# Side chains at the interface of a minibinder and an endonuclease domain

The target, from a Flavobacteriaceae endonuclease domain-containing protein: MKIHNYKTLEAKRKALRRNGTAAESVLWKSLQKRKLKGRKFRRQHSILYFIVDFYCPQEQLIIELDGAYHSDLVQHNYDLERTKILERLGFKLIRFENKLVFEDIETVLNQIISKFQ

The starting 77-residue minibinder: MSEREIEKLAAIMKIVSRVQVATFDGGPPAAMRSIAAEIRSAMENLGVTEEEIVEAGKLTDDEDDLKLLDEILELVQ

The two are predicted to dock like this:
Amino acid sequence: MKIHNYKTLEAKRKALRRNGTAAESVLWKSLQKRKLKGRKFRRQHSILYFIVDFYCPQEQLIIELDGAYHSDLVQHNYDLERTKILERLGFKLIRFENKLVFEDIETVLNQIISKFQ
Amino acid sequence: MSEREIEKLAAIMKIVSRVQVATFDGGPPAAMRSIAAEIRSAMENLGVTEEEIVEAGKLTDDEDDLKLLDEILELVQ
């Protein structure tokens, strides 16, 4: 493998990790410290055997940020089964693409608020 | 799962969520008493056990939640 190709692959992997982490960080700045209508959120929270990106206990609301990449049928079926279980247990679940967090955070926040009781 | 099993687990997860709210709020005594009453009701009406609640609390992986849950369980007794 040529040195240039290795550095390019590592840079791409770092950019992908930073973009997912960055979207979480951008949303977290709006959710932390009860900033959104006085609700407390937790990051990377375990519910049963599932890890969720953000969770608001007061609303039983799960928020997941998702890259626009869900081409794997196995991953898609896992997400569908996971959603069914969580919803049957009384959780509300909302998903956003990472790019929407970057491009229109106000729409993301308004949709989150729309799930509040 | 059966409808009964769903009811039990949903009740357990609601209790855990309320503990998390109370932990964030610093463990207010009124919230702790209210949660203890909810636990007592789940045990009496749905057959929920203390072990099931403790196990669900452990899955939150948060020591402050577990500490408050232990204090609340003392109120149940």

The site on the target combined basic residues (Arg34, Lys40, Arg42, Arg88), a hydrophobic patch (Leu48, Tyr49, Leu89, Phe91), and the surface formed by His45, Tyr55, Pro57, Gln58 and Gln60. The binder met it with helix 1 and the stretch from late helix 3 into helix 4.

All structures and changes in binding described here were computed, not measured. Each variant was compared with the parent sequence, the best design up to that point.

## Helix 1 and the supporting helices

The first variant was I6D/S17Y/D65Y. The binder's Ile6 had packed on target Arg88, its Ser17 had hydrogen-bonded to target Tyr55 and touched Gln60, and its Asp65 had formed a salt bridge with target Arg42. Once these substitutions were made, the predicted interaction was severely undermined. No reliable pose emerged, and the damage could not be assigned to any one substitution.

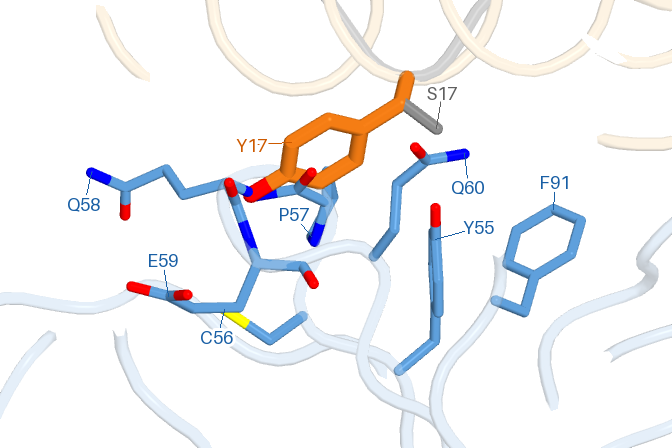
S17Y overlaid on the earlier pose near target Tyr55 and Gln60, with the old side chain gray, the new one orange and target residues blue. Throughout, dashed lines are the polar contacts of just the one model drawn; the text goes by what most predictions agree on, which may be fewer bonds.

M43Y altered a helix 2 methionine that had no steady target contact. Scoring it suggested poorer binding, and the binder's placement became uncertain. Interface contacts did not explain this; the rigid ring may have disturbed the binder's own packing.

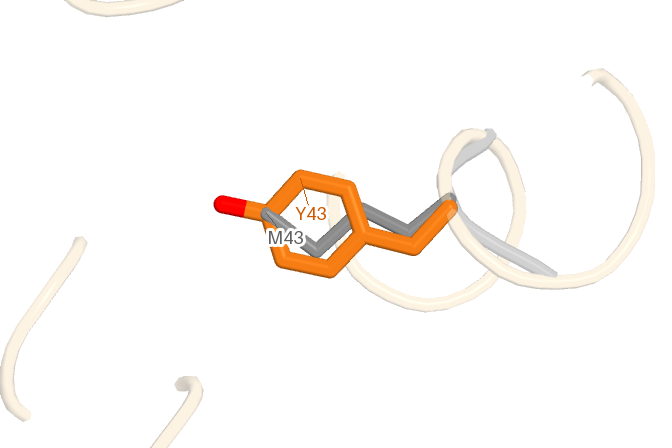
M43Y overlaid on the earlier pose, with no target residue close enough to draw.

G57A replaced a helix 3 glycine, also without steady target contact. The binder with G57A was predicted to outbind its parent, and it became the parent sequence. Ala57 made no lasting contact either. Alanine favors helices more than glycine does, so it may have steadied the segment leading to the binder's Leu59 and Thr60.

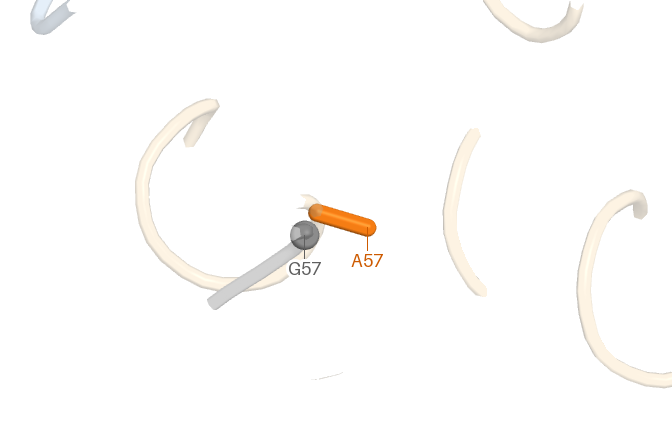
G57A, with no target residue close enough to draw.

I6E/S17Q/D62Q changed the binder residues that packed on target Arg88, hydrogen-bonded to Tyr55 and formed a salt bridge with Arg42, respectively. The variant was evaluated computationally, and the call was strongly unfavorable. It had no dependable pose, so the three effects could not be separated.

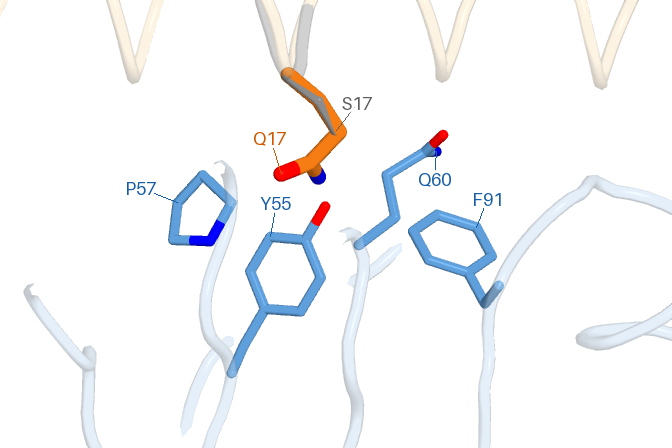
S17Q overlaid on the earlier pose near target Tyr55, Pro57 and Gln60.

I6F/A10V/L59I exchanged nonpolar residues that rested on target Arg88, Leu89 and Leu48, respectively. Per the model, binding moved sharply downward, with no convincing docked arrangement. Shape may have mattered: phenylalanine adds bulk, while valine and isoleucine branch close to the backbone and suit helices less well.

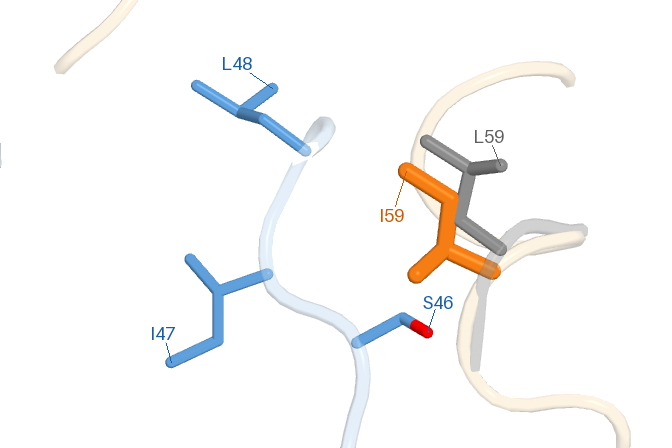
L59I overlaid on the earlier pose near target Ser46, Ile47 and Leu48.

S17A alone removed the binder hydroxyl that bonded to target Tyr55. With it, the binder was expected to bind far less tightly, and its position could not be established. In this parent, the hydrogen bond may have helped fix helix 1 in place.

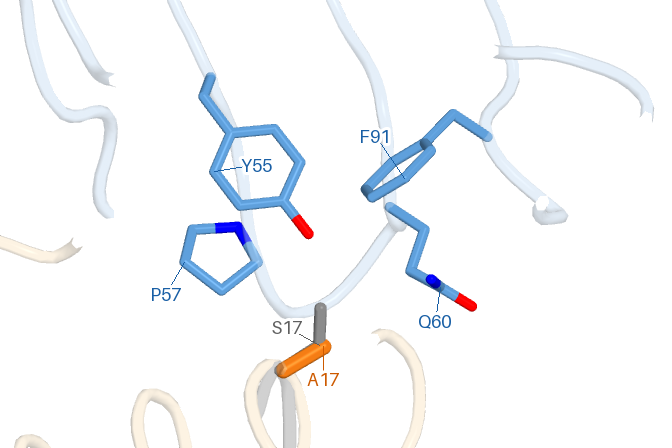
S17A overlaid on the earlier pose near target Tyr55 and Gln60.

## Facing Arg42 and Arg34

D62E lengthened the binder's loop aspartate that formed a salt bridge with target Arg42. Once it was made, the predicted interaction was greatly strengthened, and the variant became the parent sequence. Glu62 packed against Arg42 without a steady salt bridge. The extra methylene may have fitted the arginine better while keeping negative charge nearby, although the contacts hardly explained so large a gain.

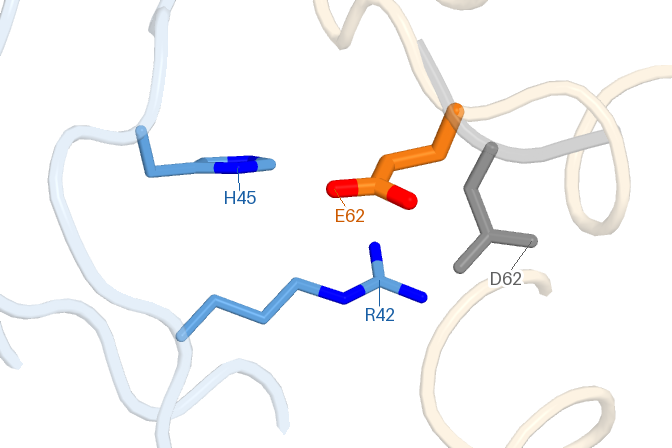
D62E beside target Arg42 and H45.

D25Q replaced the helix 1 aspartate that formed a salt bridge with target Arg34. Scoring it suggested poorer binding. Gln25, longer and uncharged, made no steady contact, so the lost bridge was the likely cost.

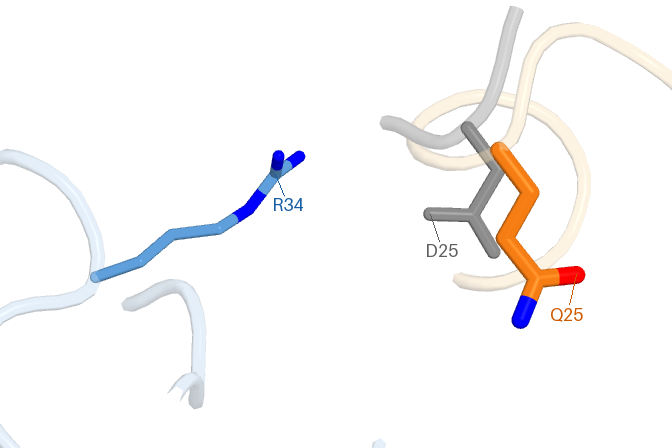
D25Q beside target Arg34.

D25A cut the same bridging side chain back to a methyl group. This binder was predicted to underperform the parent. Ala25 did not engage the target, and its helix preference apparently could not make up for that.

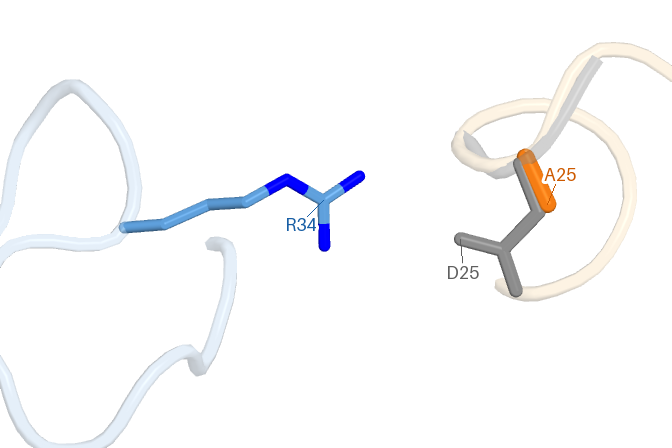
D25A beside target Arg34.

D25E kept the charge that paired with target Arg34 but extended its reach. The computed verdict was unfavorable. Glu25 held no lasting contact, suggesting that charge alone was insufficient and that aspartate's shorter length positioned it better.

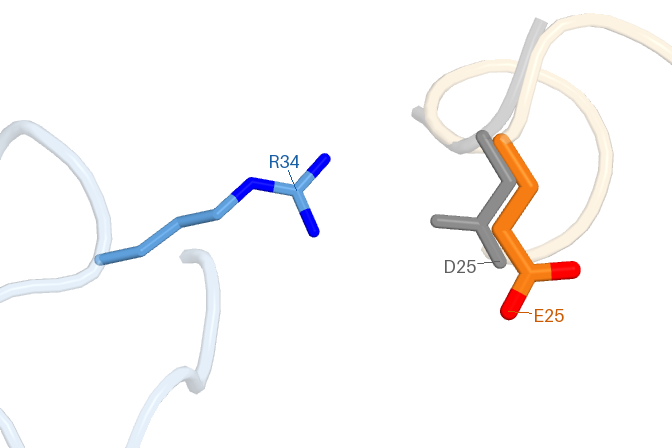
D25E beside target Arg34.

F24L/L59V/E62S shrank three binder side chains. Phe24 had packed on target Lys40, Arg42 and Pro57, with a backbone hydrogen bond to Arg34; Leu59 had covered target Leu48 and Tyr49; Glu62 had lain against target Arg42. Per the model, binding fell steeply, leaving no trustworthy pose. Lost packing was a plausible cause, but no single substitution could be blamed.

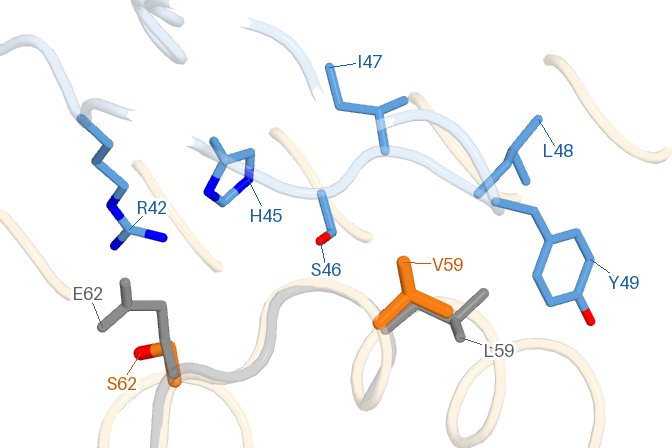
L59V and E62S near target Arg42, His45, Leu48 and Tyr49.

E62L put a hydrocarbon side chain in place of the glutamate lying on target Arg42. With it, the binder was expected to bind less tightly. Leu62 only grazed the arginine, and a new backbone hydrogen bond between binder Thr60 and target His45 did not compensate. The position seemed to prefer a long, acidic side chain.

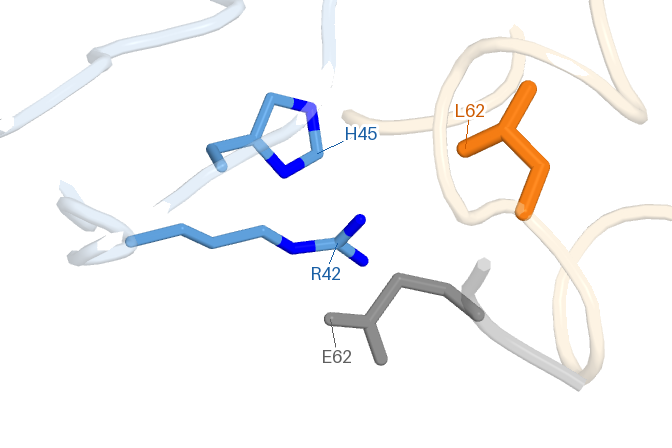
E62L beside target Arg42 and His45.

F24E replaced the binder ring that packed on target Lys40, Arg42 and Pro57. Once it was made, the modelled interaction was strengthened, giving a new parent sequence. Glu24 kept the Lys40 packing and the backbone hydrogen bond to Arg34, gave up Pro57, and formed a salt bridge with Arg42. Binder Gln20 gained a backbone hydrogen bond to Arg42, while Glu62 lost its packing there. A carboxylate probably suited these basic surroundings better than a ring.

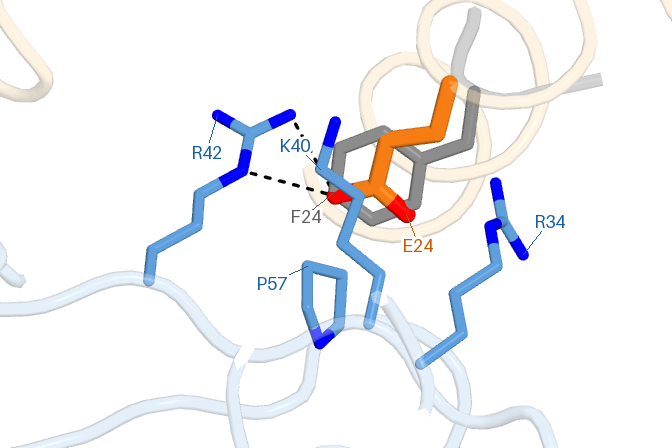
F24E among target Arg34, Lys40, Arg42 and Pro57.

## The Tyr55 surface and the binder's periphery

S17A/A30E/Q77N removed the binder hydroxyl that bonded to target Tyr55 and changed two residues without steady contacts, in helix 2 and at the C-terminus. Scoring suggested essentially unchanged binding, and the parent was retained. Ala17 still touched target Gln60, while Glu30 and Asn77 made no lasting contact. S17A had been very costly earlier; the improved parent may have depended less on that bond, or the accompanying substitutions may have compensated.

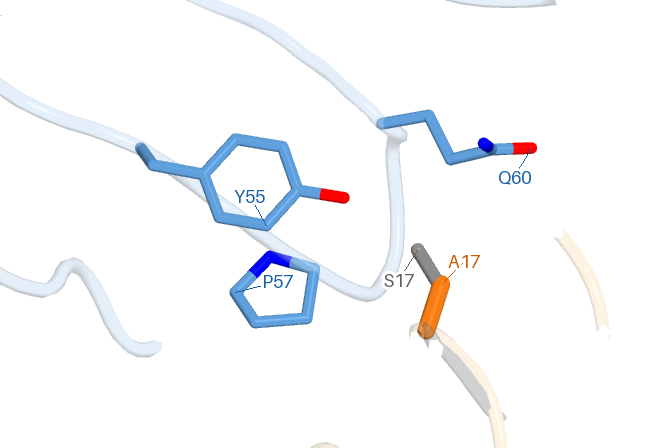
S17A near target Tyr55, Pro57 and Gln60.

S2T/S17A/D25N combined the same hydroxyl loss with changes to the binder's noncontacting Ser2 and to Asp25, the partner of target Arg34. This binder was predicted to roughly match the parent, which again stayed. Thr2 made no steady contact, Ala17 packed on target Gln60, and Asn25 hydrogen-bonded to Arg34. Asparagine shares aspartate's length, supporting the idea that reach mattered at position 25, though it was never tested alone.

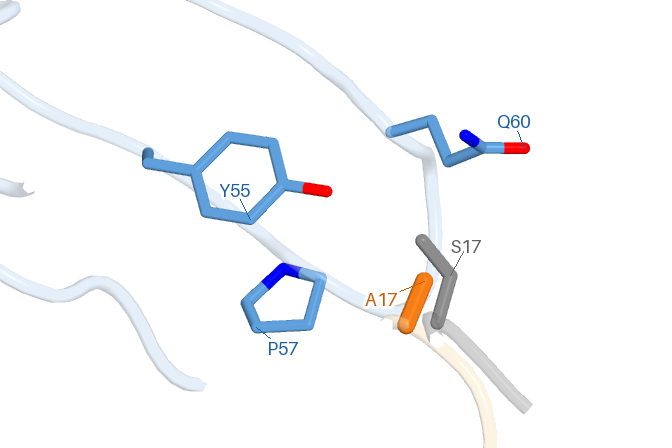
S17A beside target Tyr55, Pro57 and Gln60.

E44K/D61L/L66K changed binder residues in helix 2, the loop after helix 3, and helix 4, none in steady contact with the target. The computed call was favorable, and the variant became the parent sequence. The new side chains did not engage the target either. However, binder Thr60 traded packing on target His45 for a backbone hydrogen bond to it and also bonded to the backbone of target Leu48, while binder Glu62 gained a salt bridge with target Arg42. Together, the substitutions may have repositioned the loop.

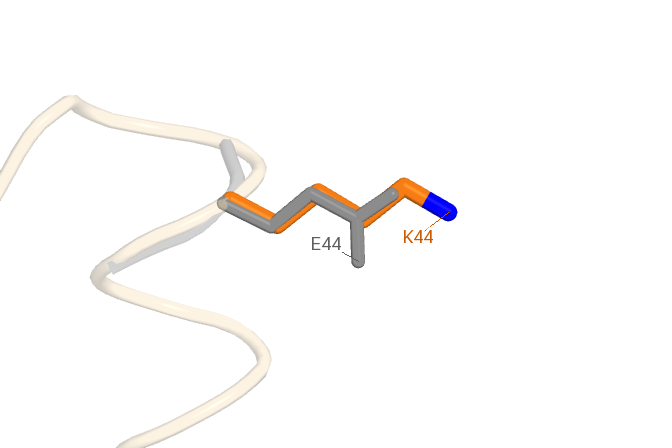
E44K, with no target residue close enough to draw.

## Around Leu89 and Phe91

A10R enlarged the helix 1 alanine that packed on target Leu89. Per the model, binding moved neither up nor down appreciably, so the substitution was not kept. Arg10 packed on target Leu89 and Gly90 and hydrogen-bonded to the backbone of Arg88; binder Ser17 gained a hydrogen bond to target Gln60. The cost of ordering a flexible side chain may have offset these additions.

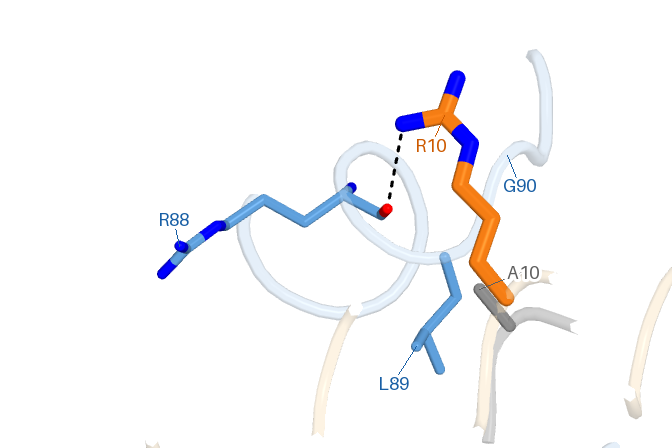
A10R beside target Arg88, Leu89 and Gly90.

S17L placed a larger, nonpolar residue where the binder's serine bonded to target Tyr55 and touched Gln60. With it, the binder was expected to bind less tightly. Leu17 packed on target Gln60 and Phe91, and binder Gln20 took up a hydrogen bond to Tyr55. However, binder Met13 lost target Phe91, and binder Asp25 lost its bridge to target Arg34. The added bulk probably shifted helix 1.

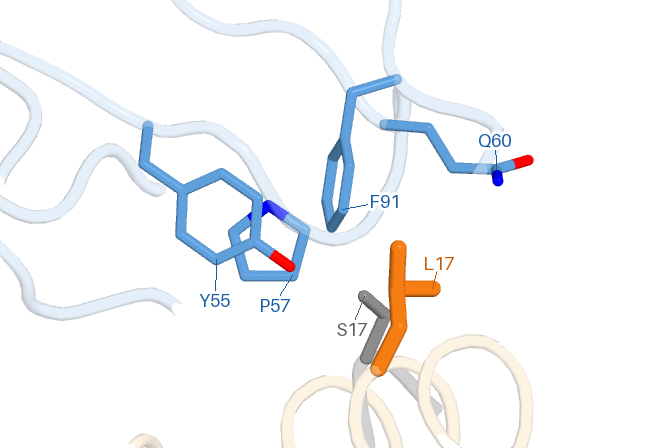
S17L near target Tyr55, Gln60 and Phe91.

## What the target asked of a binder

The best design carried F24E/E44K/G57A/D61L/D62E/L66K and was predicted to bind far better than the start, with a confidently modelled interface.

Its sequence: MSEREIEKLAAIMKIVSRVQVATEDGGPPAAMRSIAAEIRSAMKNLGVTEEEIVEAAKLTLEEDDKKLLDEILELVQ

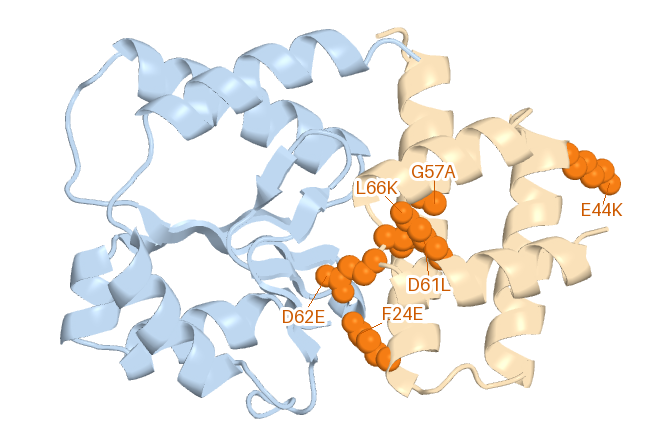
The final complex, with the target pale blue, the binder pale orange and side chains that differ from the start as orange spheres.

The predictions favored acidic side chains facing the target's arginines: Glu24, Glu62 and Asp65 around target Arg42, and the short Asp25 at target Arg34. They also favored a design that retained binder Ile6, Leu9, Ala10, Met13 and Leu59 against the hydrophobic patch and Arg88, although most of these were never varied alone.

Between those regions, binder Gln20 hydrogen-bonded to target His45, Val21 packed on target Pro57 and Gln58, and Thr60 bonded to target His45 and Leu48. The models preferred a small residue at binder position 17, with serine safest, and alanine over glycine at position 57.

The predictions argued against bulk at binder position 17, glutamate, glutamine or alanine at 25, leucine at 62 and tyrosine at 43. Changing several contact residues together was usually costly in the models, and extra contacts alone did not ensure better predicted binding.